Designing an antibody Fv against a STAS/SEC14 domain-containing protein

The site on this STAS/SEC14 domain-containing protein from Erythrobacteraceae poses a problem of mixed chemistry. Its helices and loops put acidic and basic side chains close together, among amides and a few hydrophobic groups. A binder must replace the water around the polar groups it covers, and a charge that suits one neighbor may repel the next.

Target sequence: MAITDRIVSARLNEEHGELHYRCGGLWDEHSIDELFDCLNRASEPLVRARKPIYALGDFTTAMPQVRATAEKIGAHLRNAKEFGLERMAIYGAPILMRMQYKRFAPDVNVEFFDTKGQALNWLREGR

Starting Fv: VH: QVQLQQSGAELVRPGTSVKISCKASGYTFTKLTIGWVKQRPGHGLEWIGDINAKNGYTNYNEKFKGKATLTADTSSSTAYMQLSSLTSEDSAVYFCATRNYLGAYWGQGTTLTVSS VL: DIQMTQSSSSFSVSLGDRTTITCKASEDISKYLAWFQQKPGNAPRLLISGATRLDTGVPSRFSGSGSGKDYTLSITSLQTEDVATYYCQQTASPSKTFGGGTKLEIK

This is the structural model for those sequences.
Amino acid sequence: MAITDRIVSARLNEEHGELHYRCGGLWDEHSIDELFDCLNRASEPLVRARKPIYALGDFTTAMPQVRATAEKIGAHLRNAKEFGLERMAIYGAPILMRMQYKRFAPDVNVEFFDTKGQALNWLREGR
Amino acid sequence: QVQLQQSGAELVRPGTSVKISCKASGYTFTKLTIGWVKQRPGHGLEWIGDINAKNGYTNYNEKFKGKATLTADTSSSTAYMQLSSLTSEDSAVYFCATRNYLGAYWGQGTTLTVSS
Amino acid sequence: DIQMTQSSSSFSVSLGDRTTITCKASEDISKYLAWFQQKPGNAPRLLISGATRLDTGVPSRFSGSGSGKDYTLSITSLQTEDVATYYCQQTASPSKTFGGGTKLEIK
Repeated sequence: MAITDRIVSARLNEEHGELHYRCGGLWDEHSIDELFDCLNRASEPLVRARKPIYALGDFTTAMPQVRATAEKIGAHLRNAKEFGLERMAIYGAPILMRMQYKRFAPDVNVEFFDTKGQALNWLREGR
Repeated sequence: QVQLQQSGAELVRPGTSVKISCKASGYTFTKLTIGWVKQRPGHGLEWIGDINAKNGYTNYNEKFKGKATLTADTSSSTAYMQLSSLTSEDSAVYFCATRNYLGAYWGQGTTLTVSS
Repeated sequence: DIQMTQSSSSFSVSLGDRTTITCKASEDISKYLAWFQQKPGNAPRLLISGATRLDTGVPSRFSGSGSGKDYTLSITSLQTEDVATYYCQQTASPSKTFGGGTKLEIK
């Protein structure tokens, strides 16, 4: 499987009320909608229940995206915040992708970590 | 539930500035993004901009850049909107608003009258 | 900025009727659209977000639909308390532009 192959999966961790997702590969401004649809479907039980969304992102195979795609990611995150995204912990992301998130979603509570364990500890802190 | 309480009505002269407050309670202030809306009599709603109460990041509608300045004071759980170089076009009711996973919340509105 | 157009500024409708209010965006907003109700002297009330999701406490006679640039708010079995002005708002960009509003009046 090529490093640029698109990967997305998401599931609800019912024990902790968390959205766990993985994304990777190279997207464009049209195909990124598949990623958003996947996340929106997985988070729907929390949105319907009027519960906060705590998200864990596995970005170990993620790549920096072109500007148009990164802008669409920013729009998605801003709207997710309004529907209840309280925190997003991301692990394994390349530094350039971290910089894209700071540029296009500076007002969303997103933090980046080297490991899953660090991400989970932060995501669950004070809960 | 979030409650937003705005400062009282203002009557001011053209060319001056005014600062409208929006005090939040019933939720952690630093988790809120406070938006501001203008409504002139007989006109629709206009989005002015918003401010993230945690980090102070602001978005402005282009029409209001240079007119409105948004700030937030975490110690008092209060967001502010300053309007500068006031003209009769600024006479309106101004609302603050926010949203979280429980719902959308609006202040009661602040009437601003700019009169010579 | 994304422009939002509500083509009708007002409707006269009968109690119990079904009515629709339309909203058109100048570009694709990917269902990032909200509908608000406002009665005189009051702040706006959120009815629908994400084009289709009813907010807490909003009666089921309200529904939203649409995609791309074209969106609709529907009210079935109109009640007296539904007399108000209705606004759409795009949330696809930070400008968060409102439509011009549509006022419902009773015949």

All structures and outcomes here are computed, so binding is a prediction from a model's interface score and is never measured. Numbering is sequential along each chain. Binder residues are labeled heavy-chain or light-chain, and all others belong to the target. Each variant is built on, and compared with, the best design so far, called the incumbent.

1. Heavy-chain R99V replaces a CDR-H3 arginine that lies against the target's Glu82 and Phe83. The variant is inferior by the score. Valine keeps contact with Glu82 but not Phe83, and although heavy-chain Leu102 takes up the ring, CDR-H2 loses contacts with Pro106 and Asp107. A short, branched side chain may be a poor substitute for a long, positive one beside a glutamate.

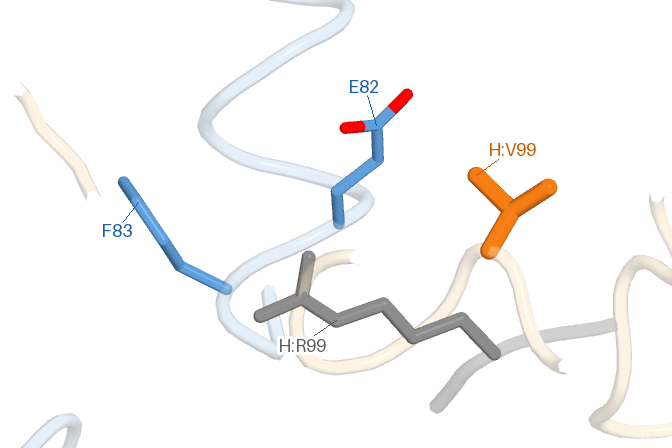
Heavy-chain R99V beside Glu82 and Phe83, with the old side chain in gray, the new one in orange and target residues in blue. Throughout, dashed lines are the polar contacts of just the one model drawn; the text goes by what most predictions agree on, which may be fewer bonds.

2. Light-chain Y32G and P94Q come together. The CDR-L1 tyrosine rests on the target's His76 and Asn79, and the CDR-L3 proline on Arg78. By the score, the pair is far inferior. Both new residues only graze the target, light-chain Thr91 loses its backbone hydrogen bond to Asn79, and light-chain Lys96 loses its salt bridge to Glu82. Removing an aromatic ring and a loop-stiffening proline probably loosens the hold on this helix, though the cost cannot be divided between them.

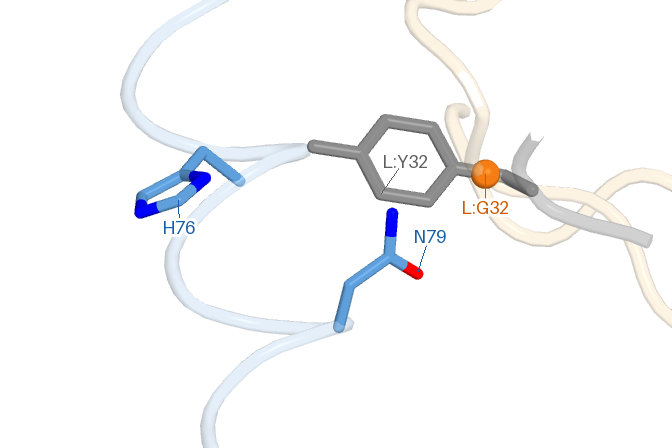
Light-chain Y32G with the target's His76 and Asn79.

3. Heavy-chain N100R alters a CDR-H3 asparagine that just brushes Glu82. The score puts this variant level with the incumbent. The arginine forms a salt bridge with Glu86, while contacts elsewhere are traded, with some packing lost on Pro52 and Val47. Glu86 already pairs with heavy-chain Lys31, so a second positive partner may add little.

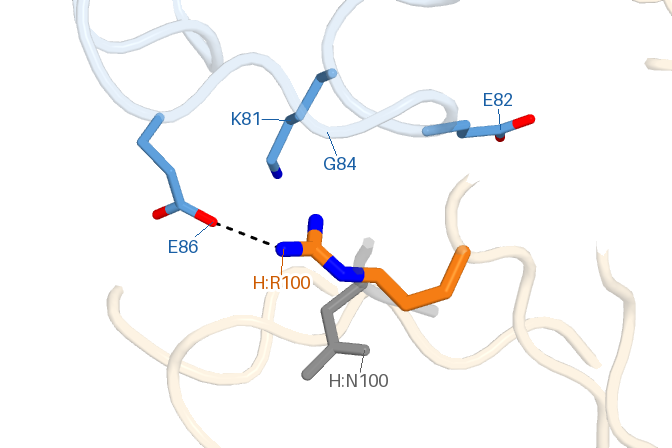
Heavy-chain N100R with the target's Lys81, Glu82, Gly84 and Glu86.

4. Heavy-chain Y57K exchanges the CDR-H2 tyrosine that covers Pro106 and Asp107. The result is essentially a tie. Lysine makes only glancing contact with either residue and forms no salt bridge, which suggests that the ring's packing on this loop is dispensable.

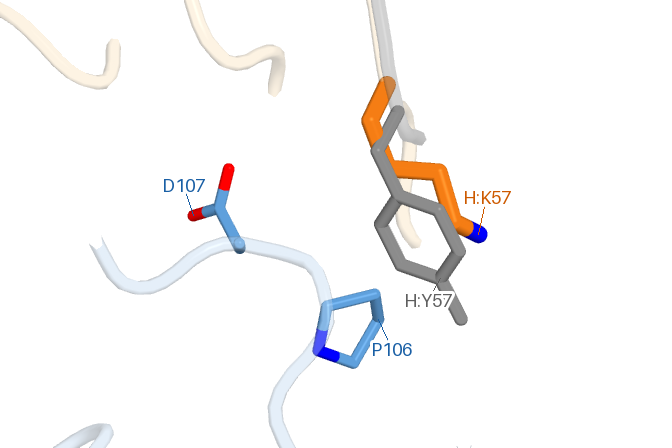
Heavy-chain Y57K with the target's Pro106 and Asp107.

5. Light-chain L54V shortens a CDR-L2 leucine that has no lasting contact with the target. The score hardly moves. Valine also stays clear of the target, and one hydrophobic residue presumably serves as well as the other here.

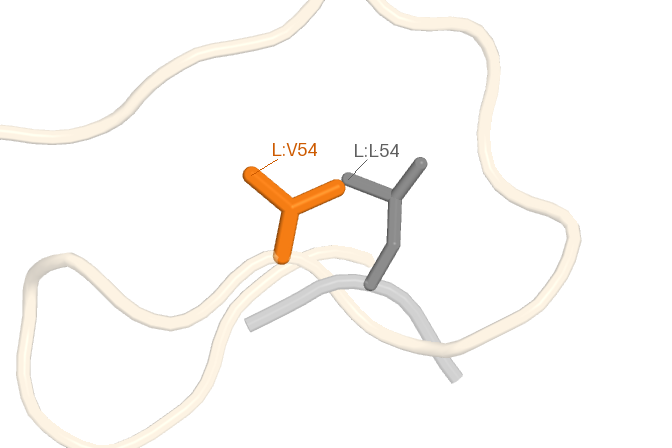
Light-chain L54V, with no target residue near enough to be drawn.

6. Heavy-chain N59H replaces a CDR-H2 asparagine at the fringe of Asp107. Variant and incumbent are comparable by the score. Histidine makes no persistent target contact, so little seems to be at stake. Heavy-chain Arg99 also leaves Phe83 without a net penalty, so losing that contact is unlikely to explain variant 1 by itself.

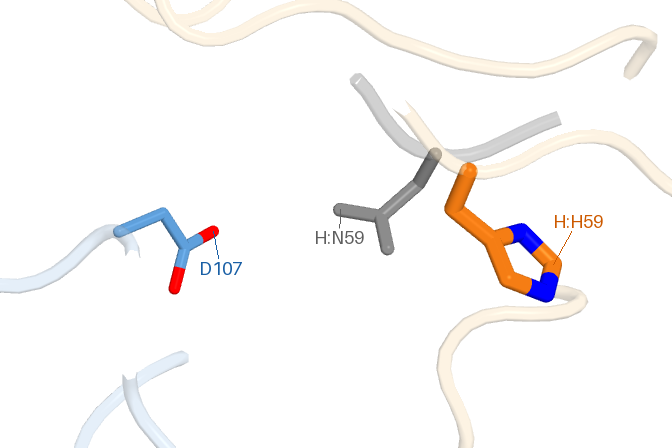
Heavy-chain N59H with the target's Asp107.

7. Light-chain T91V changes a CDR-L3 threonine that hydrogen-bonds to Asn79 through both its backbone and its side chain. This variant proves inferior by the score. The backbone bond survives, but valine, similar in shape and lacking the hydroxyl, can only press its side chain against the amide. Covering a polar group while removing its partner is the likely cost. Light-chain Arg53 also moves near the like-charged Arg50 of the target.

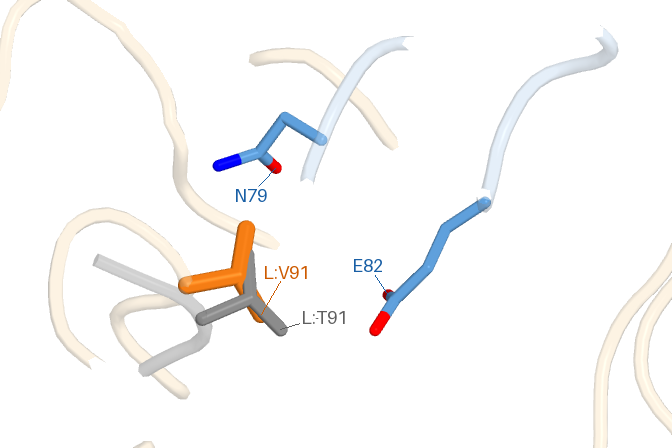
Light-chain T91V with the target's Asn79 and Glu82.

8. Light-chain R53K swaps a CDR-L2 arginine that leans on Val47 and Phe83. The score shows no real difference. Lysine gives up Val47 but stays on Phe83, so either long, basic side chain appears adequate along this hydrophobic patch.

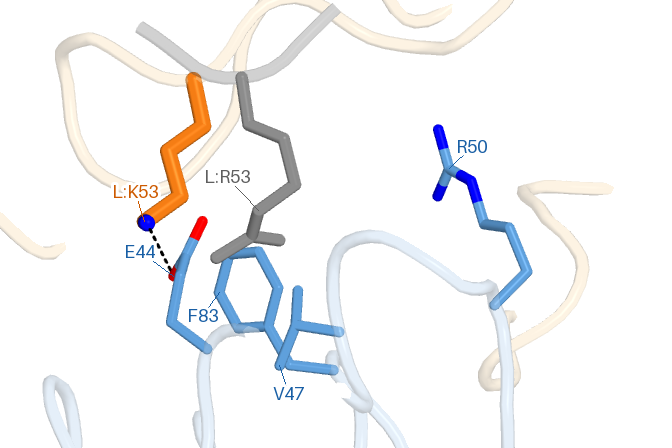
Light-chain R53K with the target's Glu44, Val47, Arg50 and Phe83.

9. Light-chain T91S returns to the threonine that is hydrogen-bonded to Asn79. The variant is superior by the score and becomes the incumbent. Serine keeps both the backbone and side-chain bonds, and heavy-chain Asp50 no longer sits close to the like-charged Asp107. Light-chain Arg53 again approaches the target's Arg50, so that approach is a weak explanation for valine's result. Together, the substitutions suggest that the hydroxyl matters and that shedding the methyl allows an easier fit.

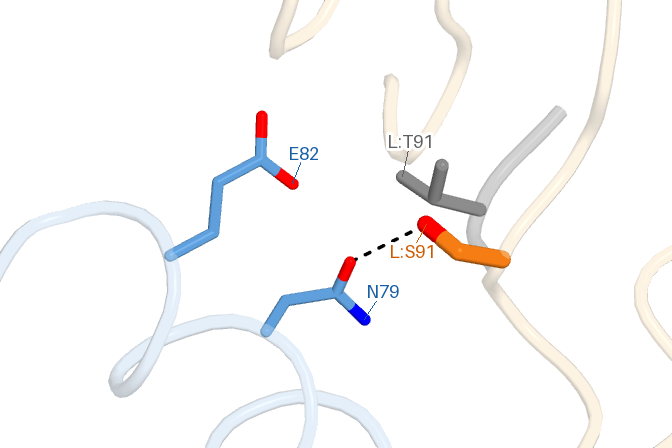
Light-chain T91S with the target's Asn79 and Glu82.

10. Heavy-chain Y101R replaces a CDR-H3 tyrosine that, in the incumbent, spreads across Arg50, Lys51, Pro52, Phe83 and Gly84, with hydrogen bonds from its backbone to Arg50 and Glu82. By the score this variant is superior, and it is carried forward. Arginine gives up the Phe83 and Glu82 contacts, keeps the rest, and adds a side-chain hydrogen bond to the backbone of Arg50. A positive residue looks ill suited to this basic loop, but its guanidinium can donate to a backbone carbonyl, and that bond plausibly outweighs any repulsion.

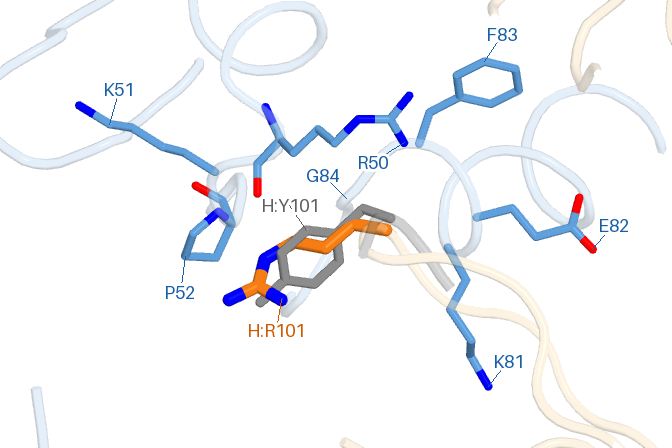
Heavy-chain Y101R with the target's Arg50, Lys51, Pro52, Lys81, Glu82, Phe83 and Gly84.

11. Heavy-chain K31R changes a CDR-H1 lysine that forms a salt bridge with Glu86 and a backbone hydrogen bond to Lys81. The score leaves the two designs about even. Arginine preserves the salt bridge, drops the Lys81 bond and comes near the positive Arg87. Either base can evidently serve Glu86, with no apparent reward for the larger one.

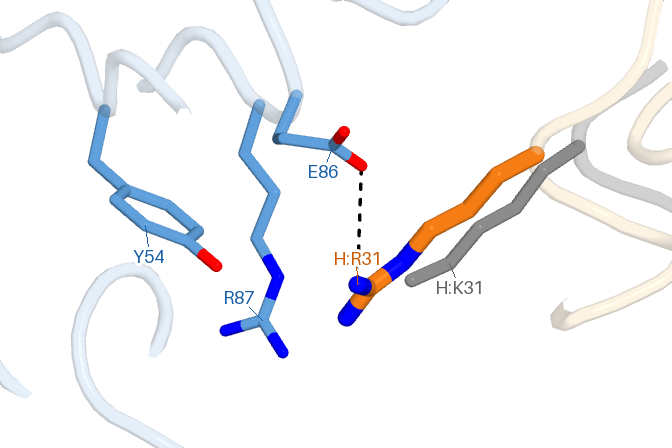
Heavy-chain K31R with the target's Tyr54, Glu86 and Arg87.

12. Heavy-chain Y27F is combined with light-chain G50D. The CDR-H1 tyrosine, hydrogen-bonded to Glu86 at the start, now only skims it, and the CDR-L2 glycine makes faint contact with Phe83. The pair is on a par with the incumbent. Phenylalanine has no regular target contact, while aspartate settles against Phe83. Light-chain Arg53 gains a salt bridge to Glu44, but heavy-chain hydrogen bonds to Asp107 and Asn109 disappear. The changes may each be neutral or may cancel, and neither is kept.

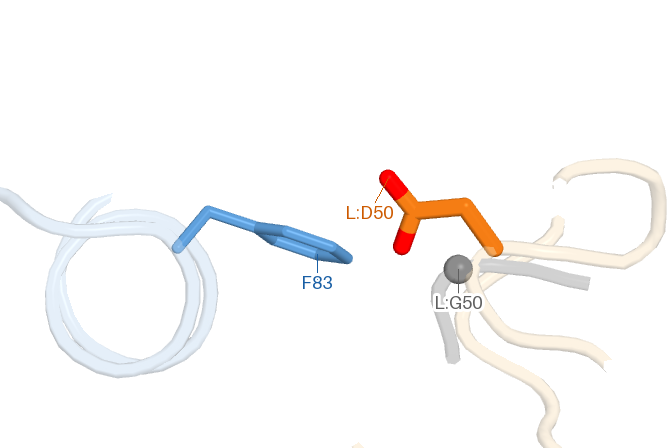
Light-chain G50D with the target's Phe83.

13. Heavy-chain Y57R revisits the tyrosine lying over Pro106 and Asp107. The score is effectively unchanged. Arginine stays on Pro106 and forms a salt bridge with Asp107, but heavy-chain Asn52, Lys54 and Asn55 lose hydrogen bonds to Asp107, Asn109 and Pro106, respectively. The new ion pair may merely repay those losses.

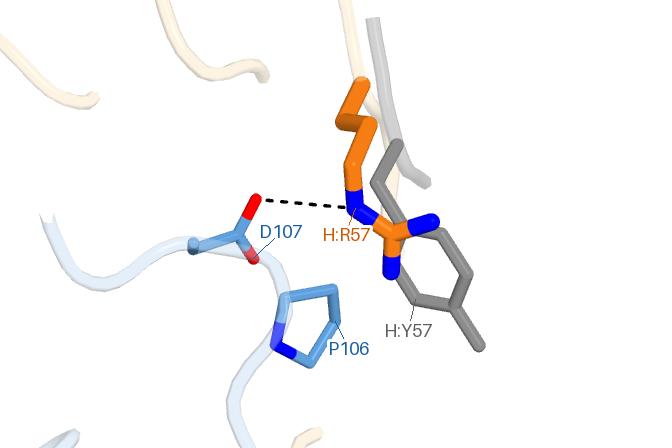
Heavy-chain Y57R with the target's Pro106 and Asp107.

14. Heavy-chain Y57R is paired with light-chain G50Y, replacing the tyrosine on Pro106 and Asp107 and the glycine at the edge of Phe83. This combination is superior by the score and takes over as the incumbent. The new light-chain tyrosine lies against Asn40 and Phe83 and hydrogen-bonds to Asp37 and Asn40. The arginine again pairs with Asp107, now joined there by hydrogen bonds from heavy-chain Asn52 and Asn55. Since Y57R alone makes no difference, G50Y is the likely source of the gain, either by itself or in concert with the arginine. Its ring seems to fill space that glycine leaves empty, while its hydroxyl reaches the polar face of a neighboring helix.

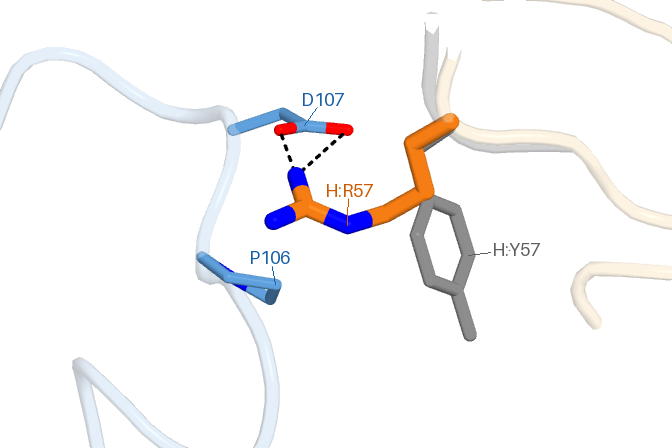
Heavy-chain Y57R with the target's Pro106 and Asp107, the old binder laid onto the new pose.

Variant 14 is the best design overall, carrying light-chain T91S and G50Y and heavy-chain Y101R and Y57R. It is far superior to the starting design by the score, and its interface is predicted with confidence.

Final Fv: VH: QVQLQQSGAELVRPGTSVKISCKASGYTFTKLTIGWVKQRPGHGLEWIGDINAKNGRTNYNEKFKGKATLTADTSSSTAYMQLSSLTSEDSAVYFCATRNRLGAYWGQGTTLTVSS VL: DIQMTQSSSSFSVSLGDRTTITCKASEDISKYLAWFQQKPGNAPRLLISYATRLDTGVPSRFSGSGSGKDYTLSITSLQTEDVATYYCQQSASPSKTFGGGTKLEIK

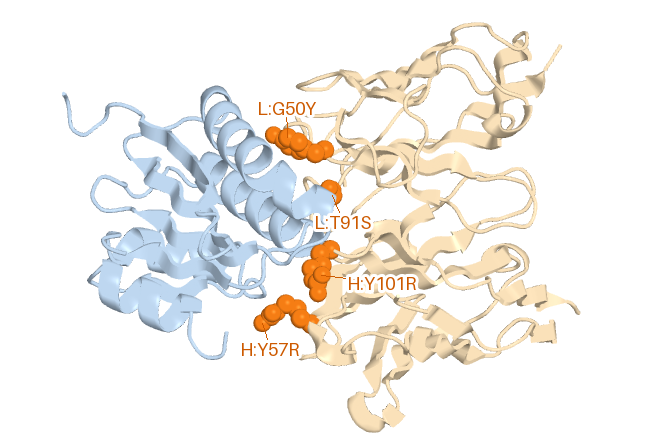
The whole final complex, with the target in pale blue, the binder in pale orange and side chains that differ from the start as orange spheres.

The predictions favor a light chain fitted closely to the target's helices. That means a small hydroxyl side chain at light-chain 91 for Asn79, and a tyrosine at light-chain 50 spanning Phe83, Asn40 and Asp37. Light-chain Tyr32 and Pro94, tested only together, are best retained against His76, Asn79 and Arg78. Light-chain Lys96 pairs with Glu82 in the final model, although it is never varied.

On the heavy chain, the predictions favor arginine at 101, donating to the backbone of the target's Arg50, and arginine over valine at 99. Either lysine or arginine suits heavy-chain 31, opposite Glu86, and light-chain 53, along the hydrophobic patch. Heavy-chain 57 tolerates tyrosine, lysine or arginine.

The modeled interface argues against removing the hydroxyl that faces Asn79, and against giving up light-chain Tyr32 and Pro94 together. It also warns against counting on extra salt bridges, since those added at Glu86 and Asp107 bring no predicted gain on their own.